# Weighing substitutions in a minibinder for a Collinsella HPt domain-containing protein

The target, an HPt domain-containing protein from Collinsella: MISMREAYEKIGANYDDACARLMGEEMLSRFALKFLDDESMDKLEAAMAAGDAEGAFMAAHTLKGVSQNLGFDNLYEPAVVVTEALRGADTVDGAREGMHALQQQYAATMSALREAAE

The starting minibinder, 86 residues long: MTLEELARELLEIAKDVVETTPDSVPDPAAFRAEGKKRFDRVLDEALAEIKREGLTKEEFVRRYVDGYQGIPAFTIAEVREAVLSR

Structure prediction before any mutation:
């Protein structure tokens, strides 16, 4: 078990900035831990596999927004790349390269949050 | 302030703090710190008024916070949790 501060440090996110965004440590901890229930990456991956560019865009956009609100800069940056590749796109192909970085940071973020939840 | 006014104030403060951009204010850290101070003050006033009106926190949130037009869902959820957890 690690603190929420240690979790943010492990993924290279700024804990103090995130706390300021969310009105303090208690609120940040509650909302960061709720991210363990996030479905947007699963939806994004399913839409990418199905070739559903609109569905992929919507899921990536959701993931970007939540990442920004929670101060997960490590996740936000690759989420922006994927979101912009999918904006108004006819196919998912342009987003495939950016998905690797996004998936890597999502796994790292979830791993750190699971350690904070235990 | 009325329950409706207190709820609106909580939501607007929270929205402004979450959506602060470095380009929109001279000192984002100071802006957020002042926002938190105001938020906590308004929250205490809201809890006192909820009691005076004979409501539960849950009734206040349901009537005045949930579904508030023009406020992002994330911010509504944040204010809901702040009220219920205080």
């Amino acid at each position: 078990m690690i603190s929420m501060r240690e979790a943010y440090e492990k993924i290279g996110a700024n804990y103090d900035d995130a706390c300021a965004r969310l009105m303090g440590e208690e609120m940040l901890s509650r909302f960061a831990l709720k991210f363990l229930d996030d479905e947007s990456m699963d939806k994004l991956e399913a839409a990418m596999a199905a070739g559903d560019a609109e569905g992929a865009f919507m899921a990536a956009h959701t993931l970007k927004g939540v990442s920004q609100n929670l101060g997960f800069d490590n996740l936000y940056e690759p989420a922006v790349v994927v979101t912009e590749a999918l904006r108004g796109a006819d196919t998912v192909d342009g987003a495939r390269e950016g998905m690797h970085a996004l998936q890597q940071q999502y796994a790292a973020t979830m791993s750190a949050l699971r350690e904070a939840a235990e | 302030m009325t329950l409706e006014e207190l709820a609106r104030e909580l939501l607007e403060i929270a929205k402004d703090v979450v959506e602060t951009t470095p380009d929109s204010v001279p000192d984002p850290a100071a802006f957020r710190a002042e926002g938190k101070k105001r938020f906590d003050r308004v929250l205490d006033e809201a809890l006192a008024e909820i009691k005076r009106e004979g409501l539960t926190k849950e009734e206040f949130v349901r009537r005045y916070v949930d579904g508030y037009q023009g406020i992002p869902a994330f911010t509504i959820a944040e204010v809901r949790e702040a009220v219920l957890s205080r």

The site is mostly helical. The target presents hydrophobic Leu22, Met23, Met27, Phe31 and Leu70 alongside charged residues such as Asp17, Arg21, Arg30 and Lys34, and the binder faces them with helices 1, 2 and 4.

Every structure and every effect on binding described here comes from computation, not experiment. Each trial makes a substitution in the parent sequence, meaning the best design so far.

## 1. p.Glu78Leu

Problem: Binder Glu78, on helix 4, lies against target Met27. What happens when leucine replaces it?

Solution: Predicted binding is much stronger, and this variant becomes the parent sequence. Leu78 contacts target Leu22, Met27 and Phe31, although binder Glu81 loses its salt bridge to target Lys34. Leucine probably suits this hydrophobic patch, where burying a carboxylate would be costly.

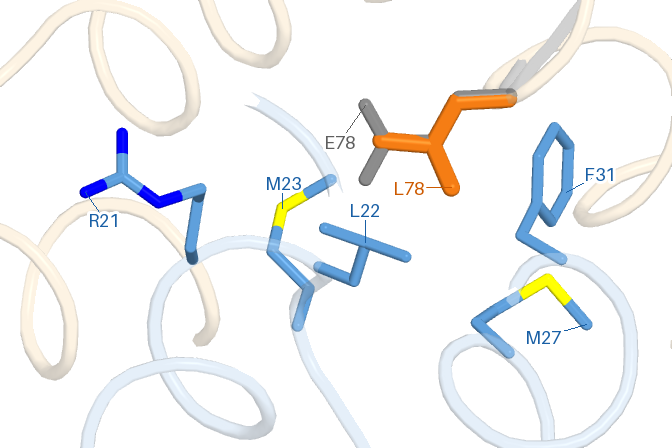
Close-up of p.Glu78Leu, with the old side chain gray, the new one orange, and target residues including Leu22, Met27 and Phe31 blue. The close-ups each come from a single predicted structure, whose polar contacts are dashed; the text goes by what most predictions agree on, which may be fewer bonds.

## 2. p.Arg32Glu

Problem: Binder Arg32, on helix 2, forms a salt bridge with target Asp17 and touches target Ala20 and the like-charged Arg21. What does reversing its charge do?

Solution: Predicted affinity falls sharply. Glu32 keeps only the Ala20 contact, while binder Leu78 gains one with target Met23. Losing the bridge seems to outweigh any relief from repulsion.

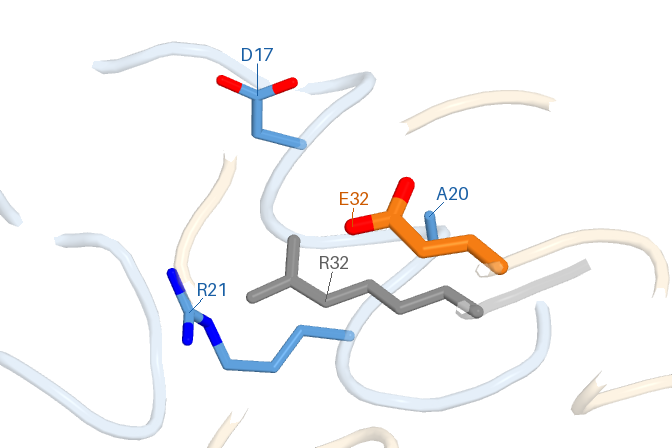
p.Arg32Glu beside target Asp17, Ala20 and Arg21.

## 3. p.Val17Trp

Problem: On helix 1, binder Val17 rests against target Arg21 and Met23. How does tryptophan fare here?

Solution: The variant is predicted to bind far worse. Trp17 still touches Met23 and hydrogen-bonds to the backbone of target Ala20 and Arg21. However, binder Val18 loses its backbone hydrogen bond to Arg21, and binder Arg32 loses its Asp17 bridge and Ala20 contact. The bulky ring may displace its neighbours.

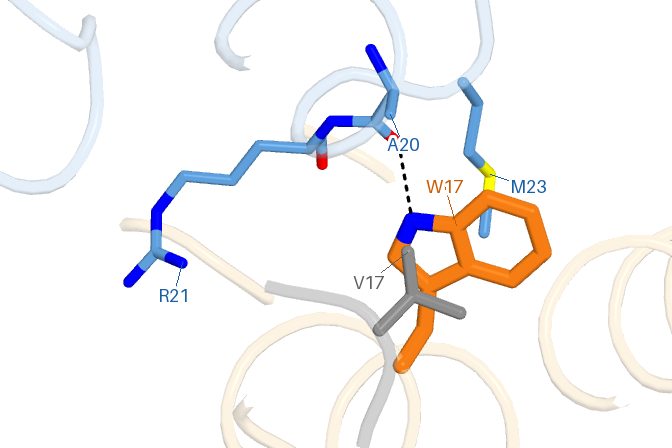
p.Val17Trp with target Ala20, Arg21 and Met23.

## 4. p.Arg32Pro

Problem: What follows when proline replaces binder Arg32, which pairs with target Asp17 and touches Ala20 and Arg21?

Solution: Predicted binding is much weaker. The variant cannot be placed reliably on the target, so its contacts are unknown. Proline cannot form the salt bridge and, lacking an amide hydrogen, may also distort helix 2.

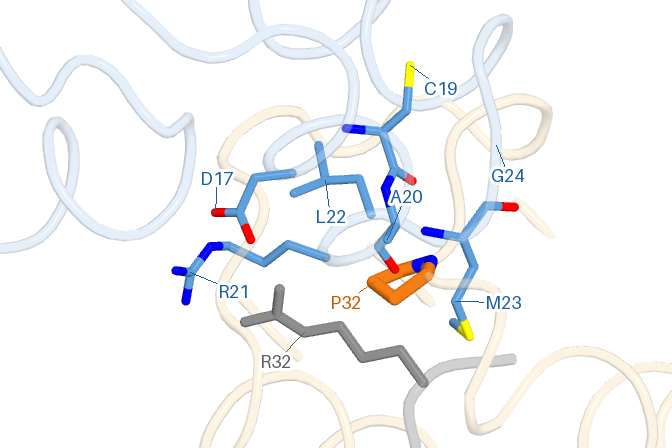
p.Arg32Pro laid onto the parent's pose, near target Asp17, Ala20 and Arg21.

## 5. p.Val17Tyr

Problem: What does tyrosine do in place of binder Val17, next to target Arg21 and Met23?

Solution: Predicted affinity decreases greatly. Tyr17 retains those contacts and adds target Ala20, but the bridge from binder Arg32 to target Asp17 disappears. Tryptophan costs the same bridge, which suggests that large rings here disturb the surrounding fit.

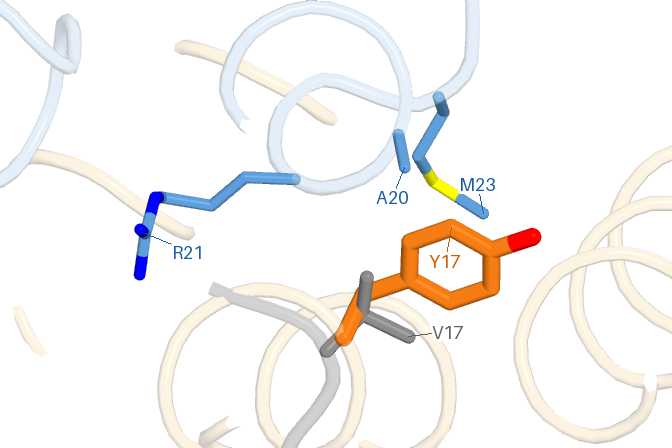
p.Val17Tyr alongside target Ala20, Arg21 and Met23.

## 6. p.Phe74Leu

Problem: Binder Phe74, on helix 4, sits among target Leu22, Phe31, Asn69 and Leu70. How does leucine compare?

Solution: It is predicted to bind much worse. Leu74 reaches only Phe31 and Asn69. Binder Arg32 also loses its salt bridge, while binder Leu78 picks up target Met23. Though hydrophobic, leucine is probably too small for the space the ring fills.

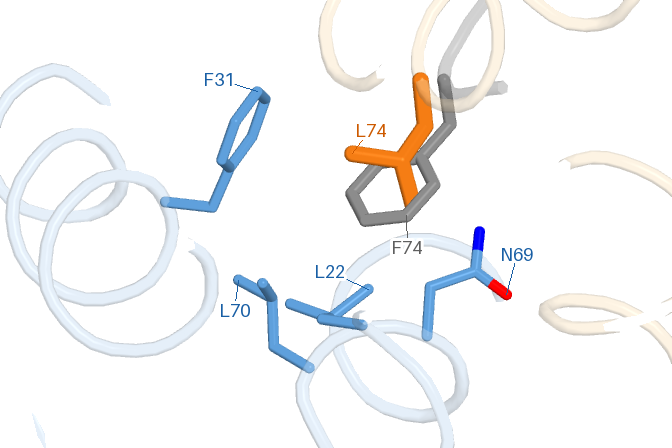
p.Phe74Leu among target Leu22, Phe31, Asn69 and Leu70.

## 7. p.Val18Glu

Problem: Binder Val18, on helix 1, makes a backbone hydrogen bond to target Arg21. What comes of placing glutamate near that arginine?

Solution: Predicted binding is weaker. Glu18 only grazes target Arg21 and Asn69, the hydrogen bond is gone, and binder Arg32 no longer rests against Arg21. No salt bridge forms, perhaps because the opposite charges are poorly oriented.

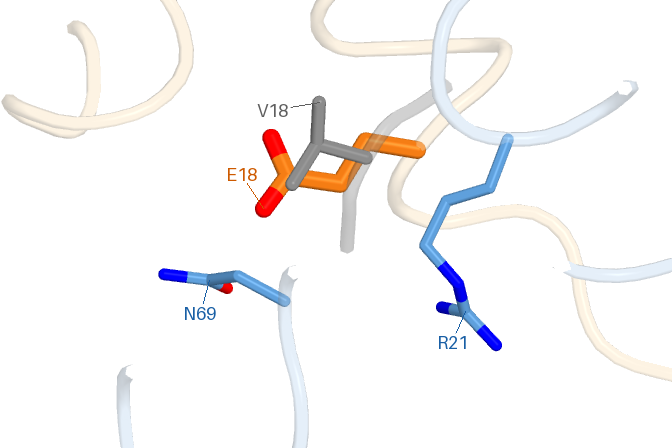
p.Val18Glu with target Arg21 and Asn69.

## 8. p.Ala77Glu

Problem: Binder Ala77, on helix 4, touches target Phe31. What is the effect of glutamate?

Solution: Predicted affinity is essentially unchanged, so the parent sequence stays. Glu77 keeps the Phe31 contact and forms a salt bridge with target Lys34. The attraction may merely repay the cost of stripping water from the charges.

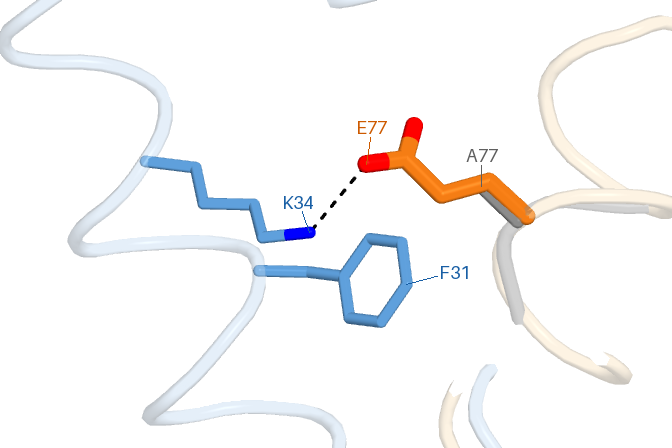
p.Ala77Glu beside target Phe31 and Lys34.

## 9. p.Ala14Ile

Problem: Binder Ala14, on helix 1, just brushes target Met23. What happens with the larger isoleucine?

Solution: Predicted affinity falls. Ile14 makes fuller contact with Met23, so the contacts do not explain the result.

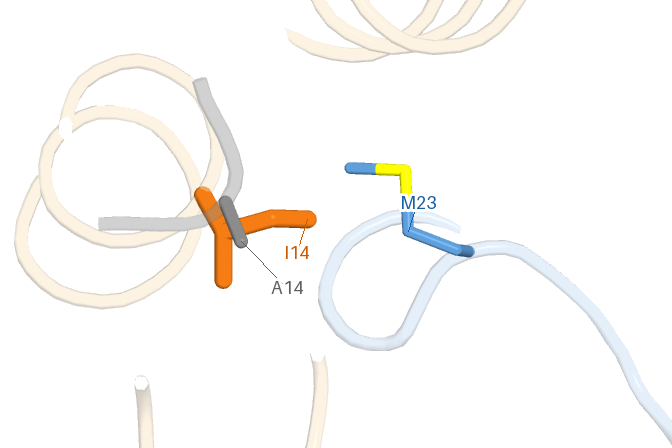
p.Ala14Ile next to target Met23.

## 10. p.Lys36Glu

Problem: Binder Lys36, on helix 2, lies along target Met23. How does the design respond to glutamate?

Solution: Predicted binding is far weaker. Glu36 still touches Met23, leaving no obvious cause in the contacts. Lysine's positive charge or longer hydrocarbon stem might matter.

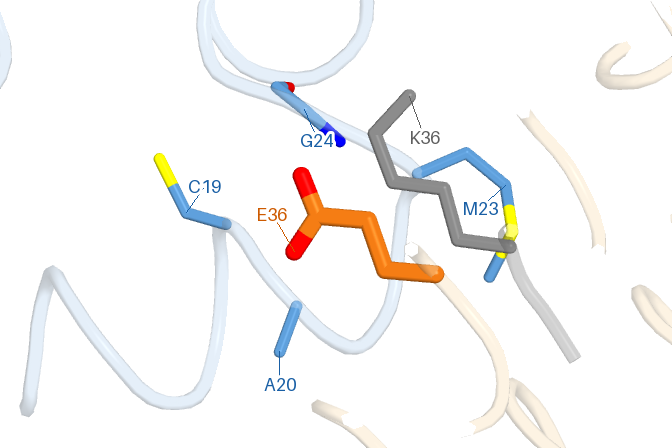
p.Lys36Glu near target Cys19, Ala20, Met23 and Gly24.

## 11. p.Ala77Tyr

Problem: What if binder Ala77, which adjoins target Phe31, becomes tyrosine?

Solution: The design is predicted to bind worse. Tyr77 still contacts only Phe31, and binder Leu78 adds target Met23. The contacts give no clear reason, though the ring may be awkward to accommodate.

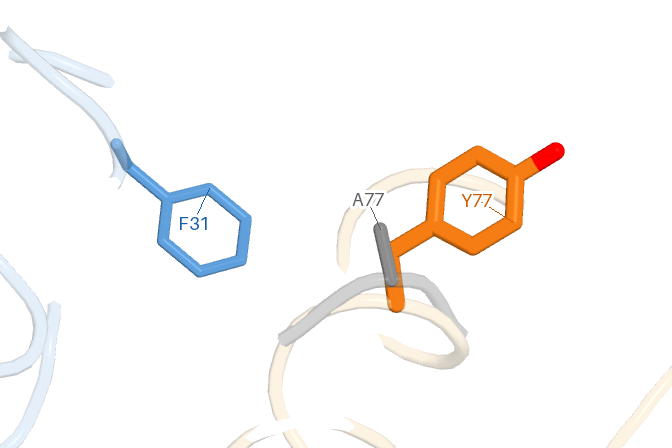
p.Ala77Tyr with target Phe31.

## 12. p.Glu81Phe

Problem: In the parent sequence, binder Glu81 on helix 4 leans against target Phe31. What does phenylalanine bring?

Solution: Predicted affinity decreases steeply. Phe81 spreads over target Glu26, Met27, Arg30 and Phe31, so wider contact is no guarantee of improvement. A negative charge plausibly suits the neighbourhood of target Arg30 and Lys34 better.

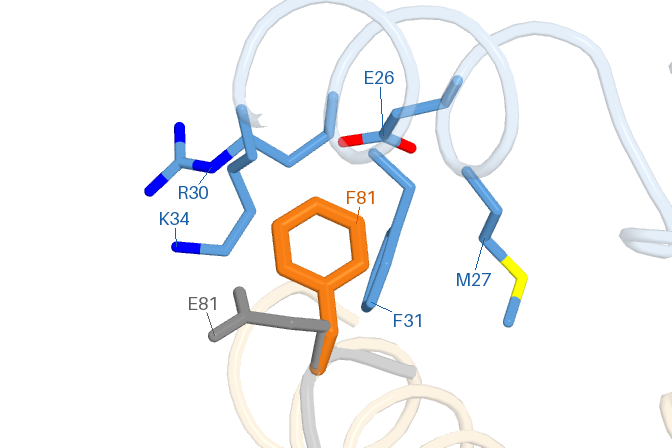
p.Glu81Phe among target Glu26, Met27, Arg30, Phe31 and Lys34.

## 13. p.Ala82Ile

Problem: Binder Ala82, on helix 4, makes only glancing contact with target Met27. How does isoleucine fare?

Solution: Predicted affinity rises, and the substitution joins Leu78 in the parent sequence. Ile82 now sits against Met27. Its larger side chain probably closes a gap at the edge of the hydrophobic patch.

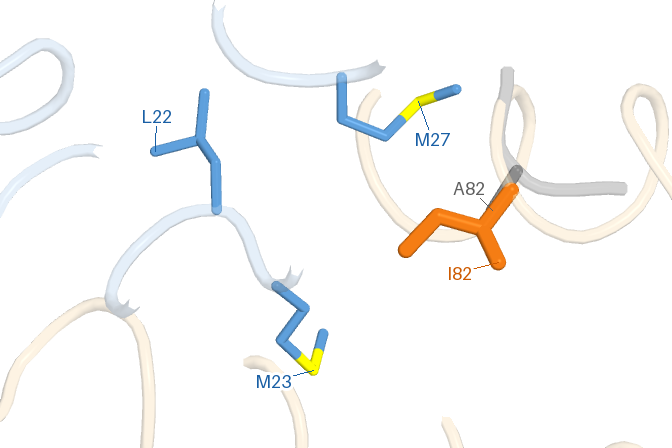
p.Ala82Ile near target Leu22, Met23 and Met27.

## 14. p.Leu78Trp

Problem: Binder Leu78 covers target Leu22, Met27 and Phe31. What results from enlarging it to tryptophan?

Solution: Predicted binding is much weaker. Trp78 keeps those contacts, adds target Met23 and hydrogen-bonds to the Leu22 backbone, none of which explains the loss. The space may fit leucine well but accept an indole ring only with strain.

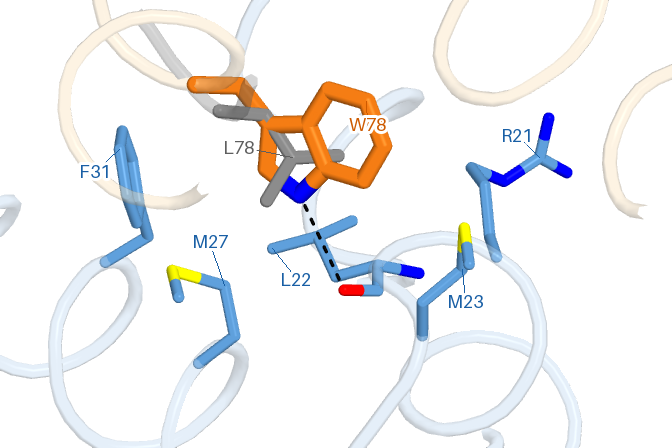
p.Leu78Trp with target Leu22, Met23, Met27 and Phe31.

## 15. p.Phe74Ala

Problem: What happens when alanine replaces binder Phe74 amid target Leu22, Phe31, Asn69 and Leu70?

Solution: This variant is predicted to bind far worse. Ala74 retains only a faint contact with Asn69. Together with the leucine variant, this suggests that the site needs a large hydrophobic side chain to fill it.

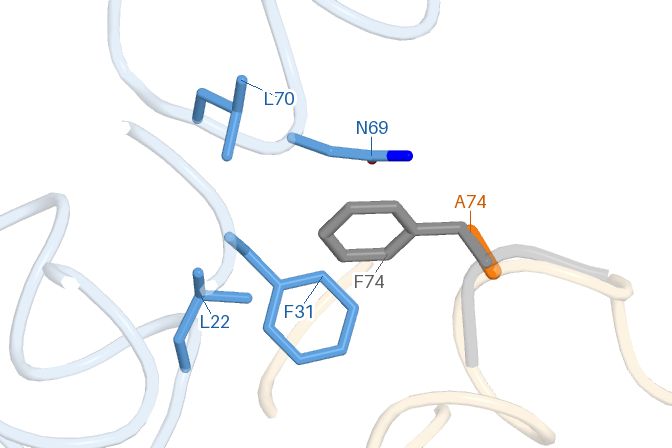
p.Phe74Ala beside target Leu22, Phe31, Asn69 and Leu70.

## 16. p.Glu4Arg

Problem: Binder Glu4, on helix 1, has no persistent contact with the target. What does arginine do there?

Solution: Predicted binding stays about the same, and the substitution is not kept. Arg4 does not engage the target either, so its charge is probably too distant to matter.

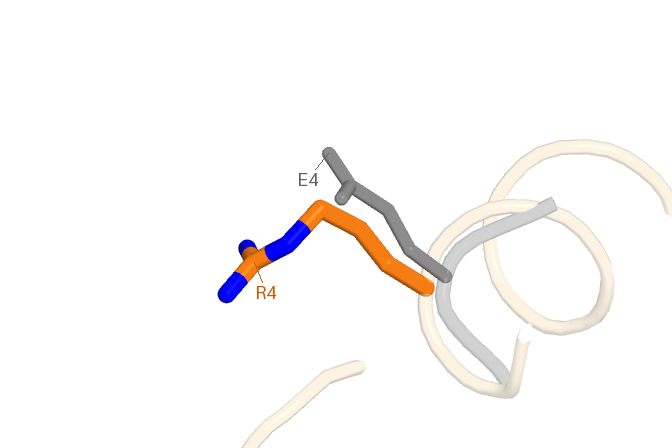
p.Glu4Arg, with no target residue near enough to draw.

## 17. p.Ala77Glu

Problem: With Ile82 now in the parent sequence, how does glutamate fare in place of binder Ala77, against target Phe31?

Solution: Predicted affinity again holds roughly level, and Ala77 remains. Glu77 touches Phe31 and pairs with target Lys34 as before, so this bridge appears to bring little net benefit in either background.

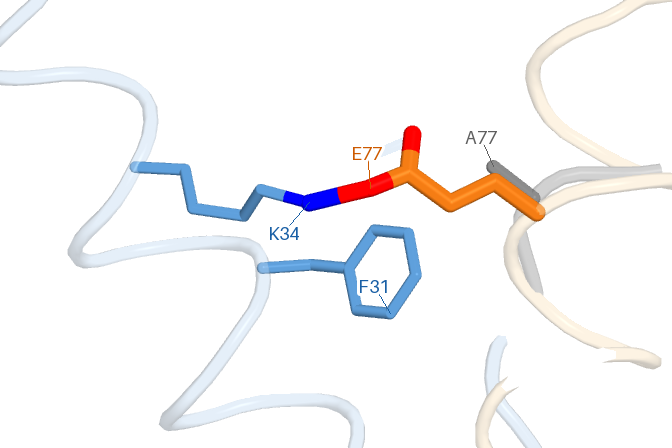
p.Ala77Glu alongside target Phe31 and Lys34.

## What the target wants from a binder

The best design overall carries p.Glu78Leu + p.Ala82Ile and is predicted to bind far better than the start: MTLEELARELLEIAKDVVETTPDSVPDPAAFRAEGKKRFDRVLDEALAEIKREGLTKEEFVRRYVDGYQGIPAFTIALVREIVLSR

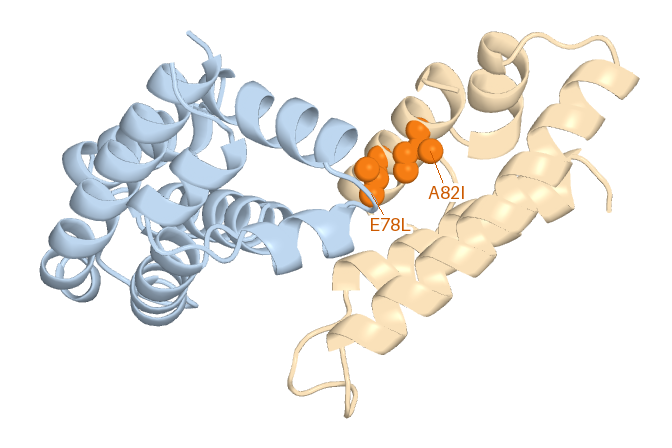
The whole final complex, with the target pale blue, the binder pale orange and the side chains that differ from the start as orange spheres.

The predictions favor a well-fitted hydrophobic face on binder helix 4. Phe74 fills the space among target Leu22, Phe31, Asn69 and Leu70, Leu78 covers target Leu22, Met27 and Phe31, and Ile82 extends the cover over Met27. Size matters at each position: phenylalanine is preferred to smaller residues at 74, leucine to tryptophan at 78, and isoleucine to alanine at 82.

Around that face, they favor keeping the binder's charges: Arg32 paired with target Asp17, Lys36 beside target Met23, and Glu81, which forms a salt bridge with target Arg30 in the final model. Compact valines suit binder positions 17 and 18, next to target Arg21, while position 77 accepts alanine or glutamate.

The predictions argue against aromatic rings at binder positions 17, 77, 78 and 81, isoleucine at 14, glutamate at 18, 32, 36 and 78, and proline at 32. An added contact or salt bridge does not by itself raise predicted affinity, so each side chain is best judged by its fit and by what its neighbours lose.